Biochemist: The target is diadenosine hexaphosphate hydrolase from Bacillales: MRESKVWLAAGGIVVKGNEVLVVKKTYGGLKGKWSFPAGFVEPNETVDEAAVREVLEETGIVARVRQVAALRTGVIRKEISDNMIVFLMDYVEGDPQPQEGEIEIATFMPINDLLTDPLATEYIQIILPHIPTMSSYLVGESYVPDPIFGYSSYKIFT

The starting antibody Fv, numbered sequentially along each chain, is: VH: EVQLVESGGGLVQPGGSLRLSCAASGFNIFFHSMHWVRQAPGKGLEWVASIGPFQEYISYADSVKGRFTISADTSKNTAYLQMNSLRAEDTAVYYCARGTGGGSVLVSSPTGLAYWGQGTLVTVSS VL: DIQMTQSPSSLSASVGDRVTITCRASQSIYSRVAWYQQKPGKAPKLLIYSTDILQSGVPSRFSGSRSGTDFTLTISSLQPEDFATYYCQQSRSYTPLTFGQGTKVEIK

This is the structural model for those sequences.
Amino acid sequence: MRESKVWLAAGGIVVKGNEVLVVKKTYGGLKGKWSFPAGFVEPNETVDEAAVREVLEETGIVARVRQVAALRTGVIRKEISDNMIVFLMDYVEGDPQPQEGEIEIATFMPINDLLTDPLATEYIQIILPHIPTMSSYLVGESYVPDPIFGYSSYKIFT
Amino acid sequence: EVQLVESGGGLVQPGGSLRLSCAASGFNIFFHSMHWVRQAPGKGLEWVASIGPFQEYISYADSVKGRFTISADTSKNTAYLQMNSLRAEDTAVYYCARGTGGGSVLVSSPTGLAYWGQGTLVTVSS
Amino acid sequence: DIQMTQSPSSLSASVGDRVTITCRASQSIYSRVAWYQQKPGKAPKLLIYSTDILQSGVPSRFSGSRSGTDFTLTISSLQPEDFATYYCQQSRSYTPLTFGQGTKVEIK
Repeated sequence: MRESKVWLAAGGIVVKGNEVLVVKKTYGGLKGKWSFPAGFVEPNETVDEAAVREVLEETGIVARVRQVAALRTGVIRKEISDNMIVFLMDYVEGDPQPQEGEIEIATFMPINDLLTDPLATEYIQIILPHIPTMSSYLVGESYVPDPIFGYSSYKIFT
Repeated sequence: EVQLVESGGGLVQPGGSLRLSCAASGFNIFFHSMHWVRQAPGKGLEWVASIGPFQEYISYADSVKGRFTISADTSKNTAYLQMNSLRAEDTAVYYCARGTGGGSVLVSSPTGLAYWGQGTLVTVSS
Repeated sequence: DIQMTQSPSSLSASVGDRVTITCRASQSIYSRVAWYQQKPGKAPKLLIYSTDILQSGVPSRFSGSRSGTDFTLTISSLQPEDFATYYCQQSRSYTPLTFGQGTKVEIK
């Protein structure tokens, strides 16, 4: 099996009232900056399931996917195709509990505060203005395709 | 096609120093976490040190903190473990390892250690 | 730090037997457990990560499961090449990576 240079990640924007869930990671290129919970998609899950899992693991928050919010795509050092689907998500339950060793801070913050926060990443500041007025679009549903294809999980977002 | 090759092991006196190398091929170490794991003769696996993707995160086991230094040189695609003030209990086979996936600018995820080198023996003896 | 308590420390089994090995985490790590096989004189080999995801090239007779903080590696029908030492590992974070003490599977 060859090493993949095309990567897929999922992130979650968990909305609770006028606030969204943000994290500061302890490491990486975004150390010390506000970003959304996010991580790589694993072989046994769909991209929206990865967003739910990463939100839970990084913050302890249970959330439900509402719709796709954004696609972030880029090329790192002309070598890696780096892709992330970001989901708009609804808060279900829990209090933020940062994942030990990975997350320095997990908290809900008002969107308006994040728009001007010098520690908020540019990436989330681009996305956040659209959240309050985002129309219902790219909402997911599960389907059962022809069994010959062997899908164990199959969803279409429209 | 992913390969990890350790070198630099040998016999050293207590209090001495050694530098282990882990030459990587088939991937760019800059985008991955690299780890050192050791195994004393007849014993289990013990994590020693890690350097994260983008070289932004470094951590050590308590047993080696202050004595060992992990680093990487992306121009040589090689990770290193500098071991100082060596003790008899540091005697082990030292493996370098890499996780199953990489880190991106916005995300990194811990995973199992999918790729291992062959190991290099370090013996600390008077 | 997260402790991984692995049991049993050794077991004897015959070819064809169903073998189970358990590992308990000292705190919640969600699904973040990996399993390794190691033969004498060789590097460890990753079998399973994230509780139940088989690494590429690992036979389907290997499986993993979770109940709370208890994790299980199962070999459904033991083969001659499966006599080895097995380790669990928590992979919740890059550090500290904590291994169980190992389980040696021997020929009966």

Structural biologist: All structures and outcomes here come from comparing computer-predicted interfaces, not from measurement.

Biochemist: The first step pairs heavy S109P with light S50F. What happens?

Structural biologist: Heavy Ser109 grazes target Phe40 and Glu54, and light Ser50 hydrogen-bonds to target Glu42. The pair is predicted to bind far worse. No reliable pose emerges, so neither substitution can be singled out.

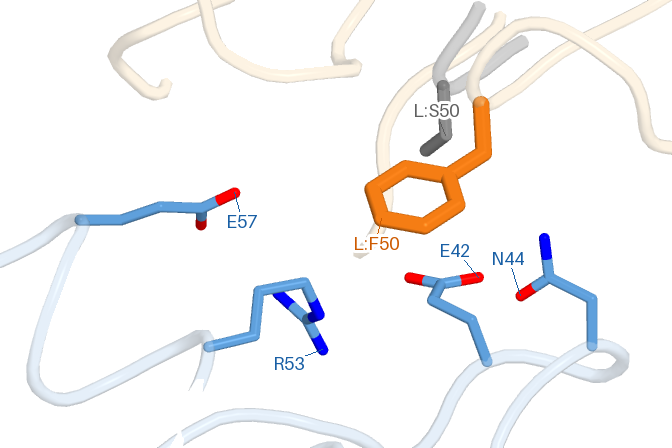
Light S50F, with the old side chain gray, the new one orange and target Glu42, Asn44, Arg53 and Glu57 blue. These views use one predicted model apiece and draw its polar contacts as dashes; the text counts only contacts that most of the models share.

Biochemist: What about heavy R98K?

Structural biologist: Heavy Arg98 forms a salt bridge with target Glu3. The substitution is predicted to be neutral, so arginine stays. Lysine keeps the bridge, suggesting that either positive side chain serves.

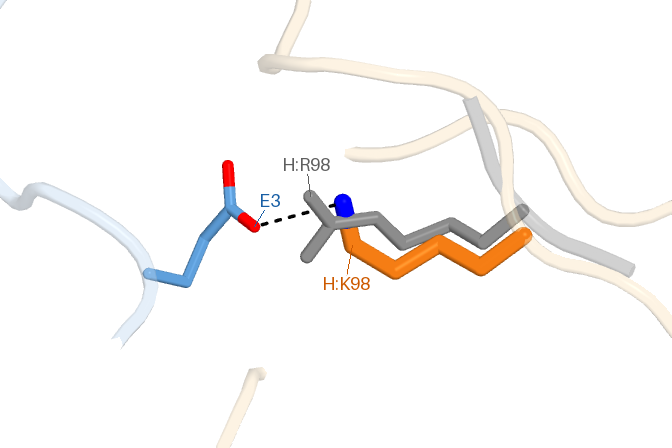
Heavy R98K with target Glu3.

Biochemist: And heavy G26D with heavy S104W?

Structural biologist: Heavy Gly26 brushes target Glu3, while heavy Ser104 rests against target Trp7. This variant comes out behind in the prediction. The aspartate finds no steady partner, the tryptophan contacts target Gly29, and heavy Leu106 loses target Leu30, Arg72 and Tyr123. The bulky ring may displace the loop, though its effect is not isolated.

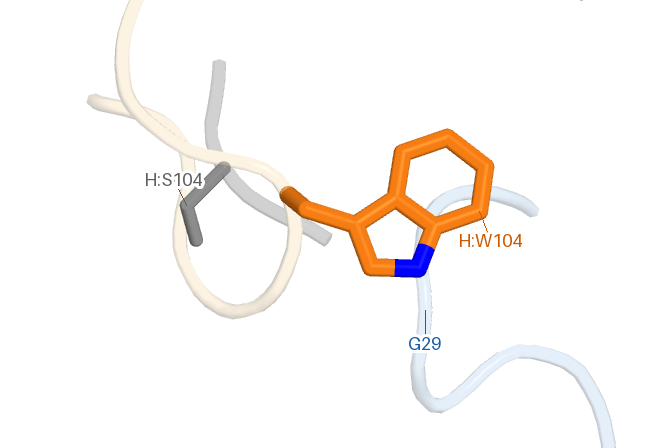
Heavy S104W with target Gly29, the old binder superimposed on the new pose.

Biochemist: How do heavy P110T and light R32A fare together?

Structural biologist: Heavy Pro110 just reaches target Glu102, and light Arg32 makes salt bridges with target Glu42 and Glu57. By the model, the variant is far less likely to bind. It has no dependable pose, but losing those bridges is a plausible cause.

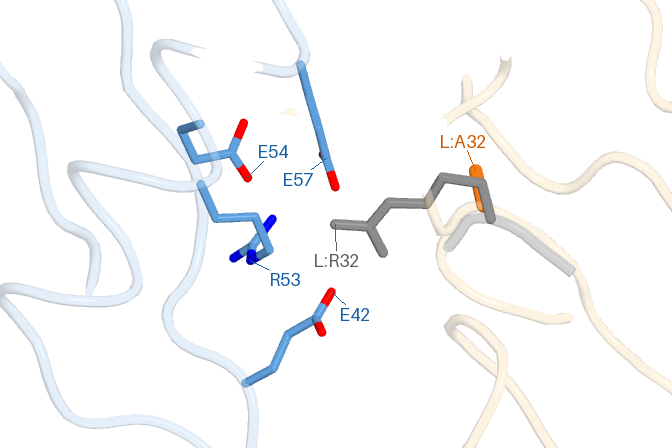
Light R32A with target Glu42, Arg53, Glu54 and Glu57.

Biochemist: And light R32G alone?

Structural biologist: It removes the same bridging arginine and is predicted to be strongly deleterious, again without a trustworthy pose. Changing this position is enough by itself, probably because the target's acidic patch loses its partner.

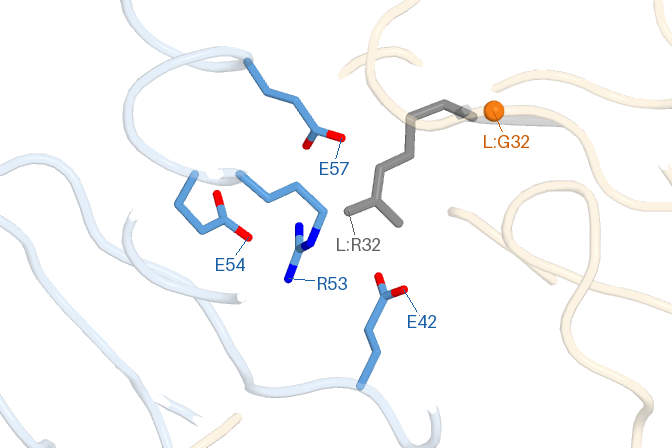
Light R32G laid onto the earlier pose, with target Glu42, Arg53, Glu54 and Glu57.

Biochemist: What do heavy F27I and R98Y do?

Structural biologist: Heavy Phe27 skims target Glu3, the salt-bridge partner of heavy Arg98. The result is a much poorer predicted binder. Both new residues touch Glu3, and the tyrosine hydrogen-bonds to it. Since lysine was tolerated, the lost charge may matter, although the isoleucine could also contribute.

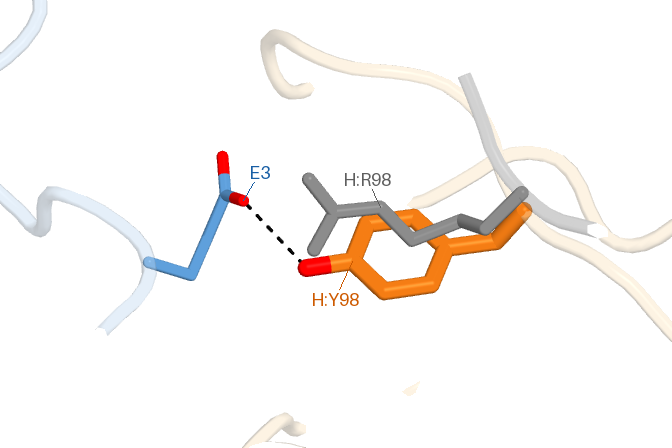
Heavy R98Y with target Glu3.

Biochemist: Next, heavy F31G with heavy S108R?

Structural biologist: Heavy Phe31 nestles among target Trp7, Ile76, Arg77, Glu79 and Ile80, and heavy Ser108 hydrogen-bonds to target Tyr27. The pair comes out far behind in the prediction, with no convincing pose. Removing the ring could empty that patch, or arginine could crowd the serine's site.

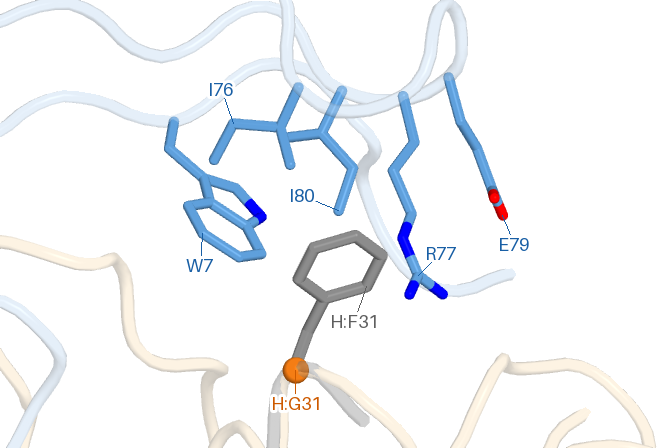
Heavy F31G with target Trp7, Ile76, Arg77, Glu79 and Ile80.

Biochemist: What about light Y94R?

Structural biologist: Light Tyr94 lies against target Tyr27, and its backbone hydrogen-bonds to target Glu102. The variant is predicted to bind better and becomes the running best. Arginine forms a salt bridge with Glu102, so matching that negative charge is the likely gain.

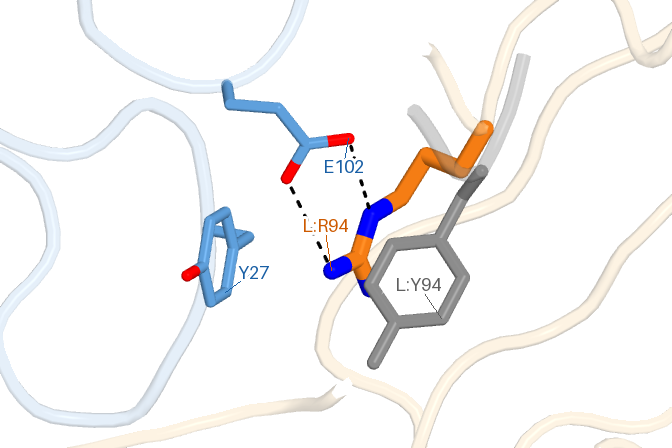
Light Y94R with target Tyr27 and Glu102.

Biochemist: And heavy T100L with heavy G101Q?

Structural biologist: Neither original residue touches the target consistently. Together the substitutions are predicted to be beneficial, and both carry forward. Heavy Gln101 now lies against target Phe40, while heavy Leu100 makes no steady contact. The added packing may help, or the leucine may support the loop; this step cannot separate them.

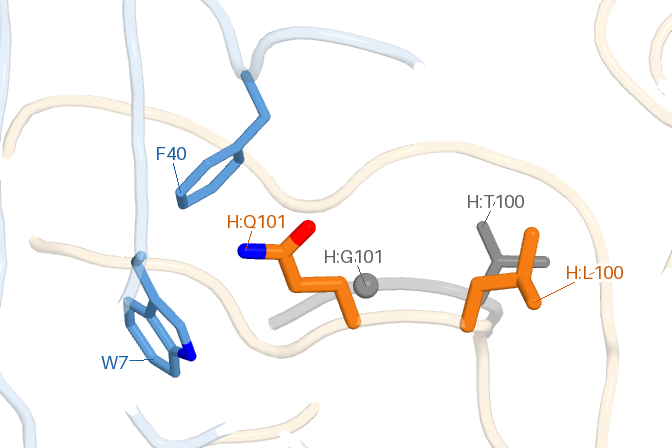
Heavy G101Q and T100L with target Trp7 and Phe40.

Biochemist: How does light S50Y compare?

Structural biologist: Light Ser50 hydrogen-bonds to target Glu42. Tyrosine comes out about level in the prediction and is not kept. It leans on target Arg53 and hydrogen-bonds to target Glu57, apparently an even trade. Ring size alone therefore seems unlikely to explain the earlier step containing light S50F.

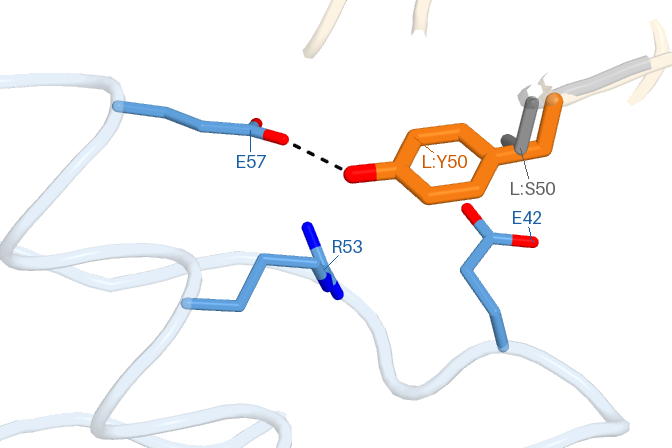
Light S50Y with target Glu42, Arg53 and Glu57.

Biochemist: What does heavy S104R do?

Structural biologist: In the running best, heavy Ser104 only brushes target Trp7, Phe40, Ile76 and Asp82. The variant is predicted to bind about as well, so serine stays. Arginine merely grazes Trp7, while neighboring loop residues gain some contacts and lose others, perhaps cancelling out.

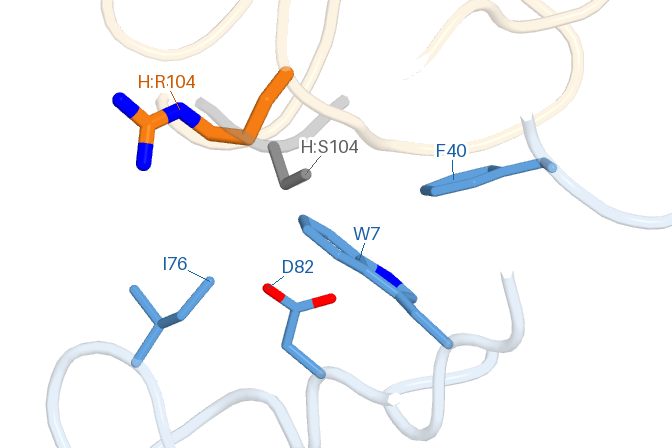
Heavy S104R with target Trp7, Phe40, Ile76 and Asp82.

Biochemist: And light Y30I?

Structural biologist: Light Tyr30 lies across target Leu56 and Glu57. Isoleucine makes a far poorer predicted binder. It retains only Glu57, and light Arg92 trades its hydrogen bonds with target Glu57 and Gln99 for salt bridges. A shorter, branched side chain probably cannot cover this helical surface as a ring does.

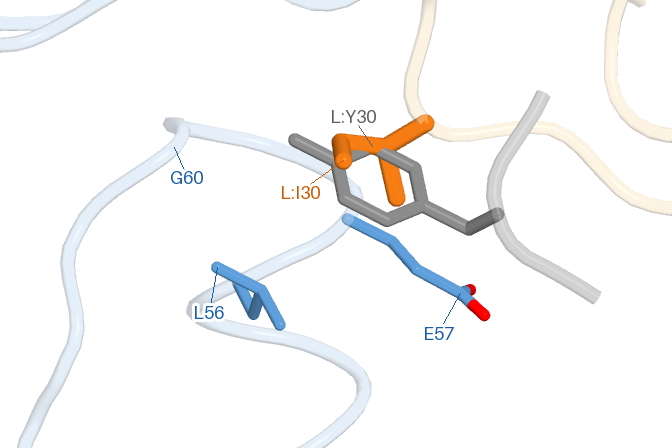
Light Y30I with target Leu56, Glu57 and Gly60.

Biochemist: What if heavy L106Y accompanies light Y30D?

Structural biologist: Heavy Leu106 sits against target Leu30, Arg72 and Tyr123, and light Tyr30 against target Leu56 and Glu57. The combination is predicted to be strongly deleterious. Heavy Tyr106 keeps the leucine's partners, but light Asp30 leaves the helix to hydrogen-bond with target Gln99. That casts suspicion on the aspartate, an acid near an acidic patch, without isolating it.

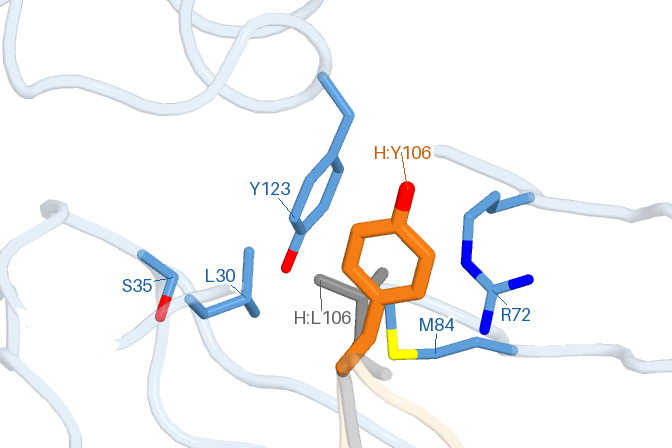
Heavy L106Y with target Leu30, Ser35, Arg72, Met84 and Tyr123.

Biochemist: How about light Y30V?

Structural biologist: This replaces the same ring over target Leu56 and Glu57. The design is far less likely to bind, by the model. Valine holds no steady contact, and light Arg92 again loses its hydrogen bonds. Hydrophobicity alone appears insufficient here.

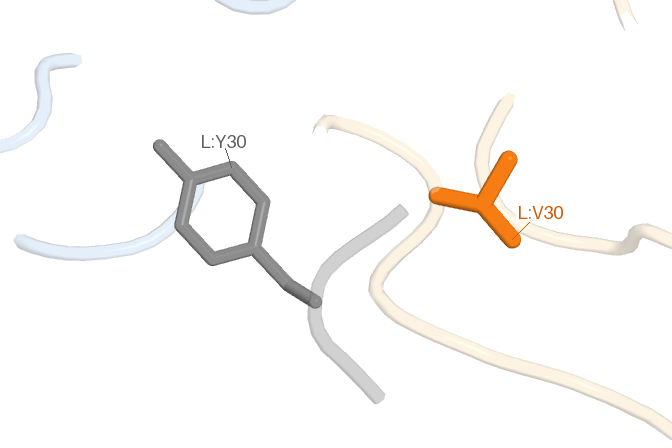
Light Y30V, the old binder superimposed on the new pose, with no target residue near enough to draw.

Biochemist: And light R32D?

Structural biologist: Light Arg32 now pairs with target Glu42, Glu54 and Glu57. With aspartate, the design is predicted to bind far worse. The bridges vanish, and the new residue scarcely reaches target Gln99. Repulsion may contribute, but the glycine result suggests that losing arginine is enough.

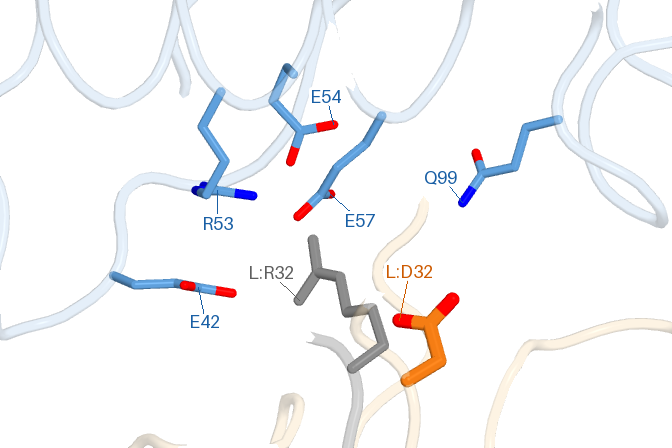
Light R32D with target Glu42, Arg53, Glu54, Glu57 and Gln99.

Biochemist: What happens with heavy V105P?

Structural biologist: Heavy Val105 rests on target Leu30. Proline comes out ahead in the prediction and joins the running best. It only skims target Leu30 and Ile76, while heavy Ser108 gains packing against target Tyr27. Proline's own contacts do not explain the result; it may stiffen the loop in a suitable shape.

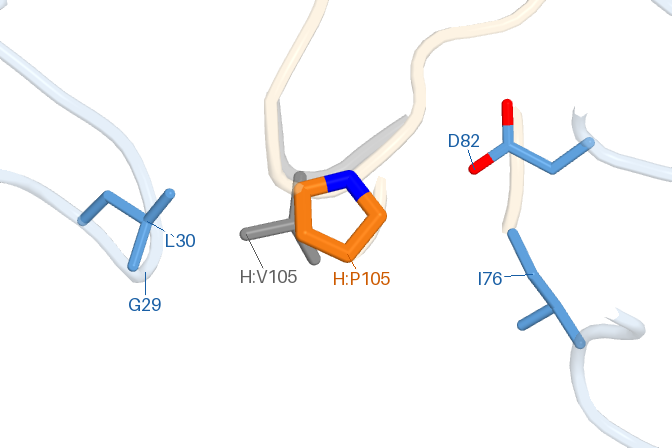
Heavy V105P with target Gly29, Leu30, Ile76 and Asp82.

Biochemist: And light Y30F with light R92Y?

Structural biologist: Light Tyr30 covers target Leu56 and Glu57. Light Arg92 hydrogen-bonds to that glutamate's backbone and holds target Gln99 through packing and its own backbone. The pair is predicted to be neutral and is not kept. Light Phe30 preserves the packing, and light Tyr92 retains the Gln99 contacts. The ring at light position 30 seems to matter more than its hydroxyl.

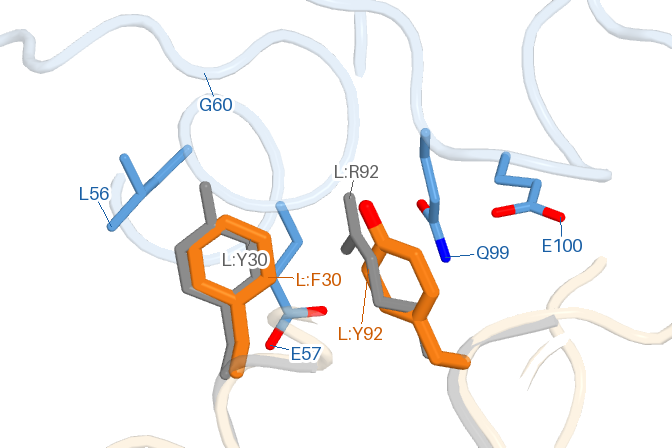
Light R92Y and Y30F with target Leu56, Glu57, Gly60, Gln99 and Glu100.

Biochemist: Which design is best overall?

Structural biologist: The one carrying light Y94R and heavy T100L, G101Q and V105P, a far better predicted binder than the start, with a confidently modelled interface: VH: EVQLVESGGGLVQPGGSLRLSCAASGFNIFFHSMHWVRQAPGKGLEWVASIGPFQEYISYADSVKGRFTISADTSKNTAYLQMNSLRAEDTAVYYCARGLQGGSPLVSSPTGLAYWGQGTLVTVSS VL: DIQMTQSPSSLSASVGDRVTITCRASQSIYSRVAWYQQKPGKAPKLLIYSTDILQSGVPSRFSGSRSGTDFTLTISSLQPEDFATYYCQQSRSRTPLTFGQGTKVEIK

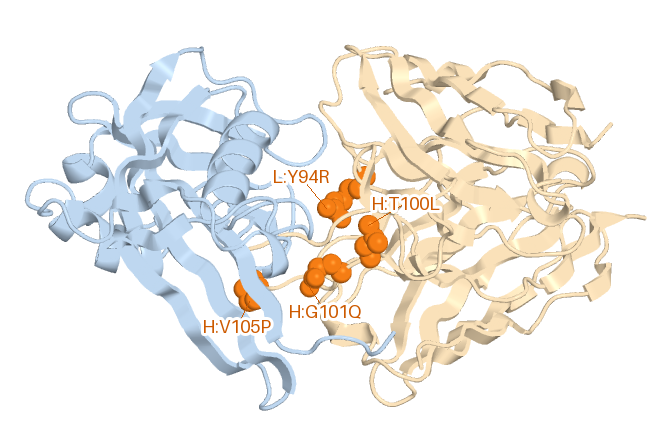
The final complex, with the target pale blue, the binder pale orange and the changed side chains as orange spheres.

Biochemist: So what does this target want from a binder?

Structural biologist: The predictions favor positive side chains facing its glutamates: light Arg32 at target Glu42 and Glu57, light Arg94 at target Glu102, and arginine or lysine at heavy position 98 for target Glu3. They also favor an aromatic ring at light position 30 over target Leu56 and Glu57, proline at heavy 105, and heavy Leu100 with Gln101 as a pair.

Heavy Phe31, Leu106 and Val107 supply modelled hydrophobic packing around target Trp7, Leu30 and Phe40 respectively, though no step isolates their contributions. The predictions argue against removing or reversing the charge at light 32 and against small or branched replacements for the ring at light 30. Less certainly, since these came in pairs, they disfavor glycine at heavy 31, tyrosine at heavy 98 and tryptophan at heavy 104.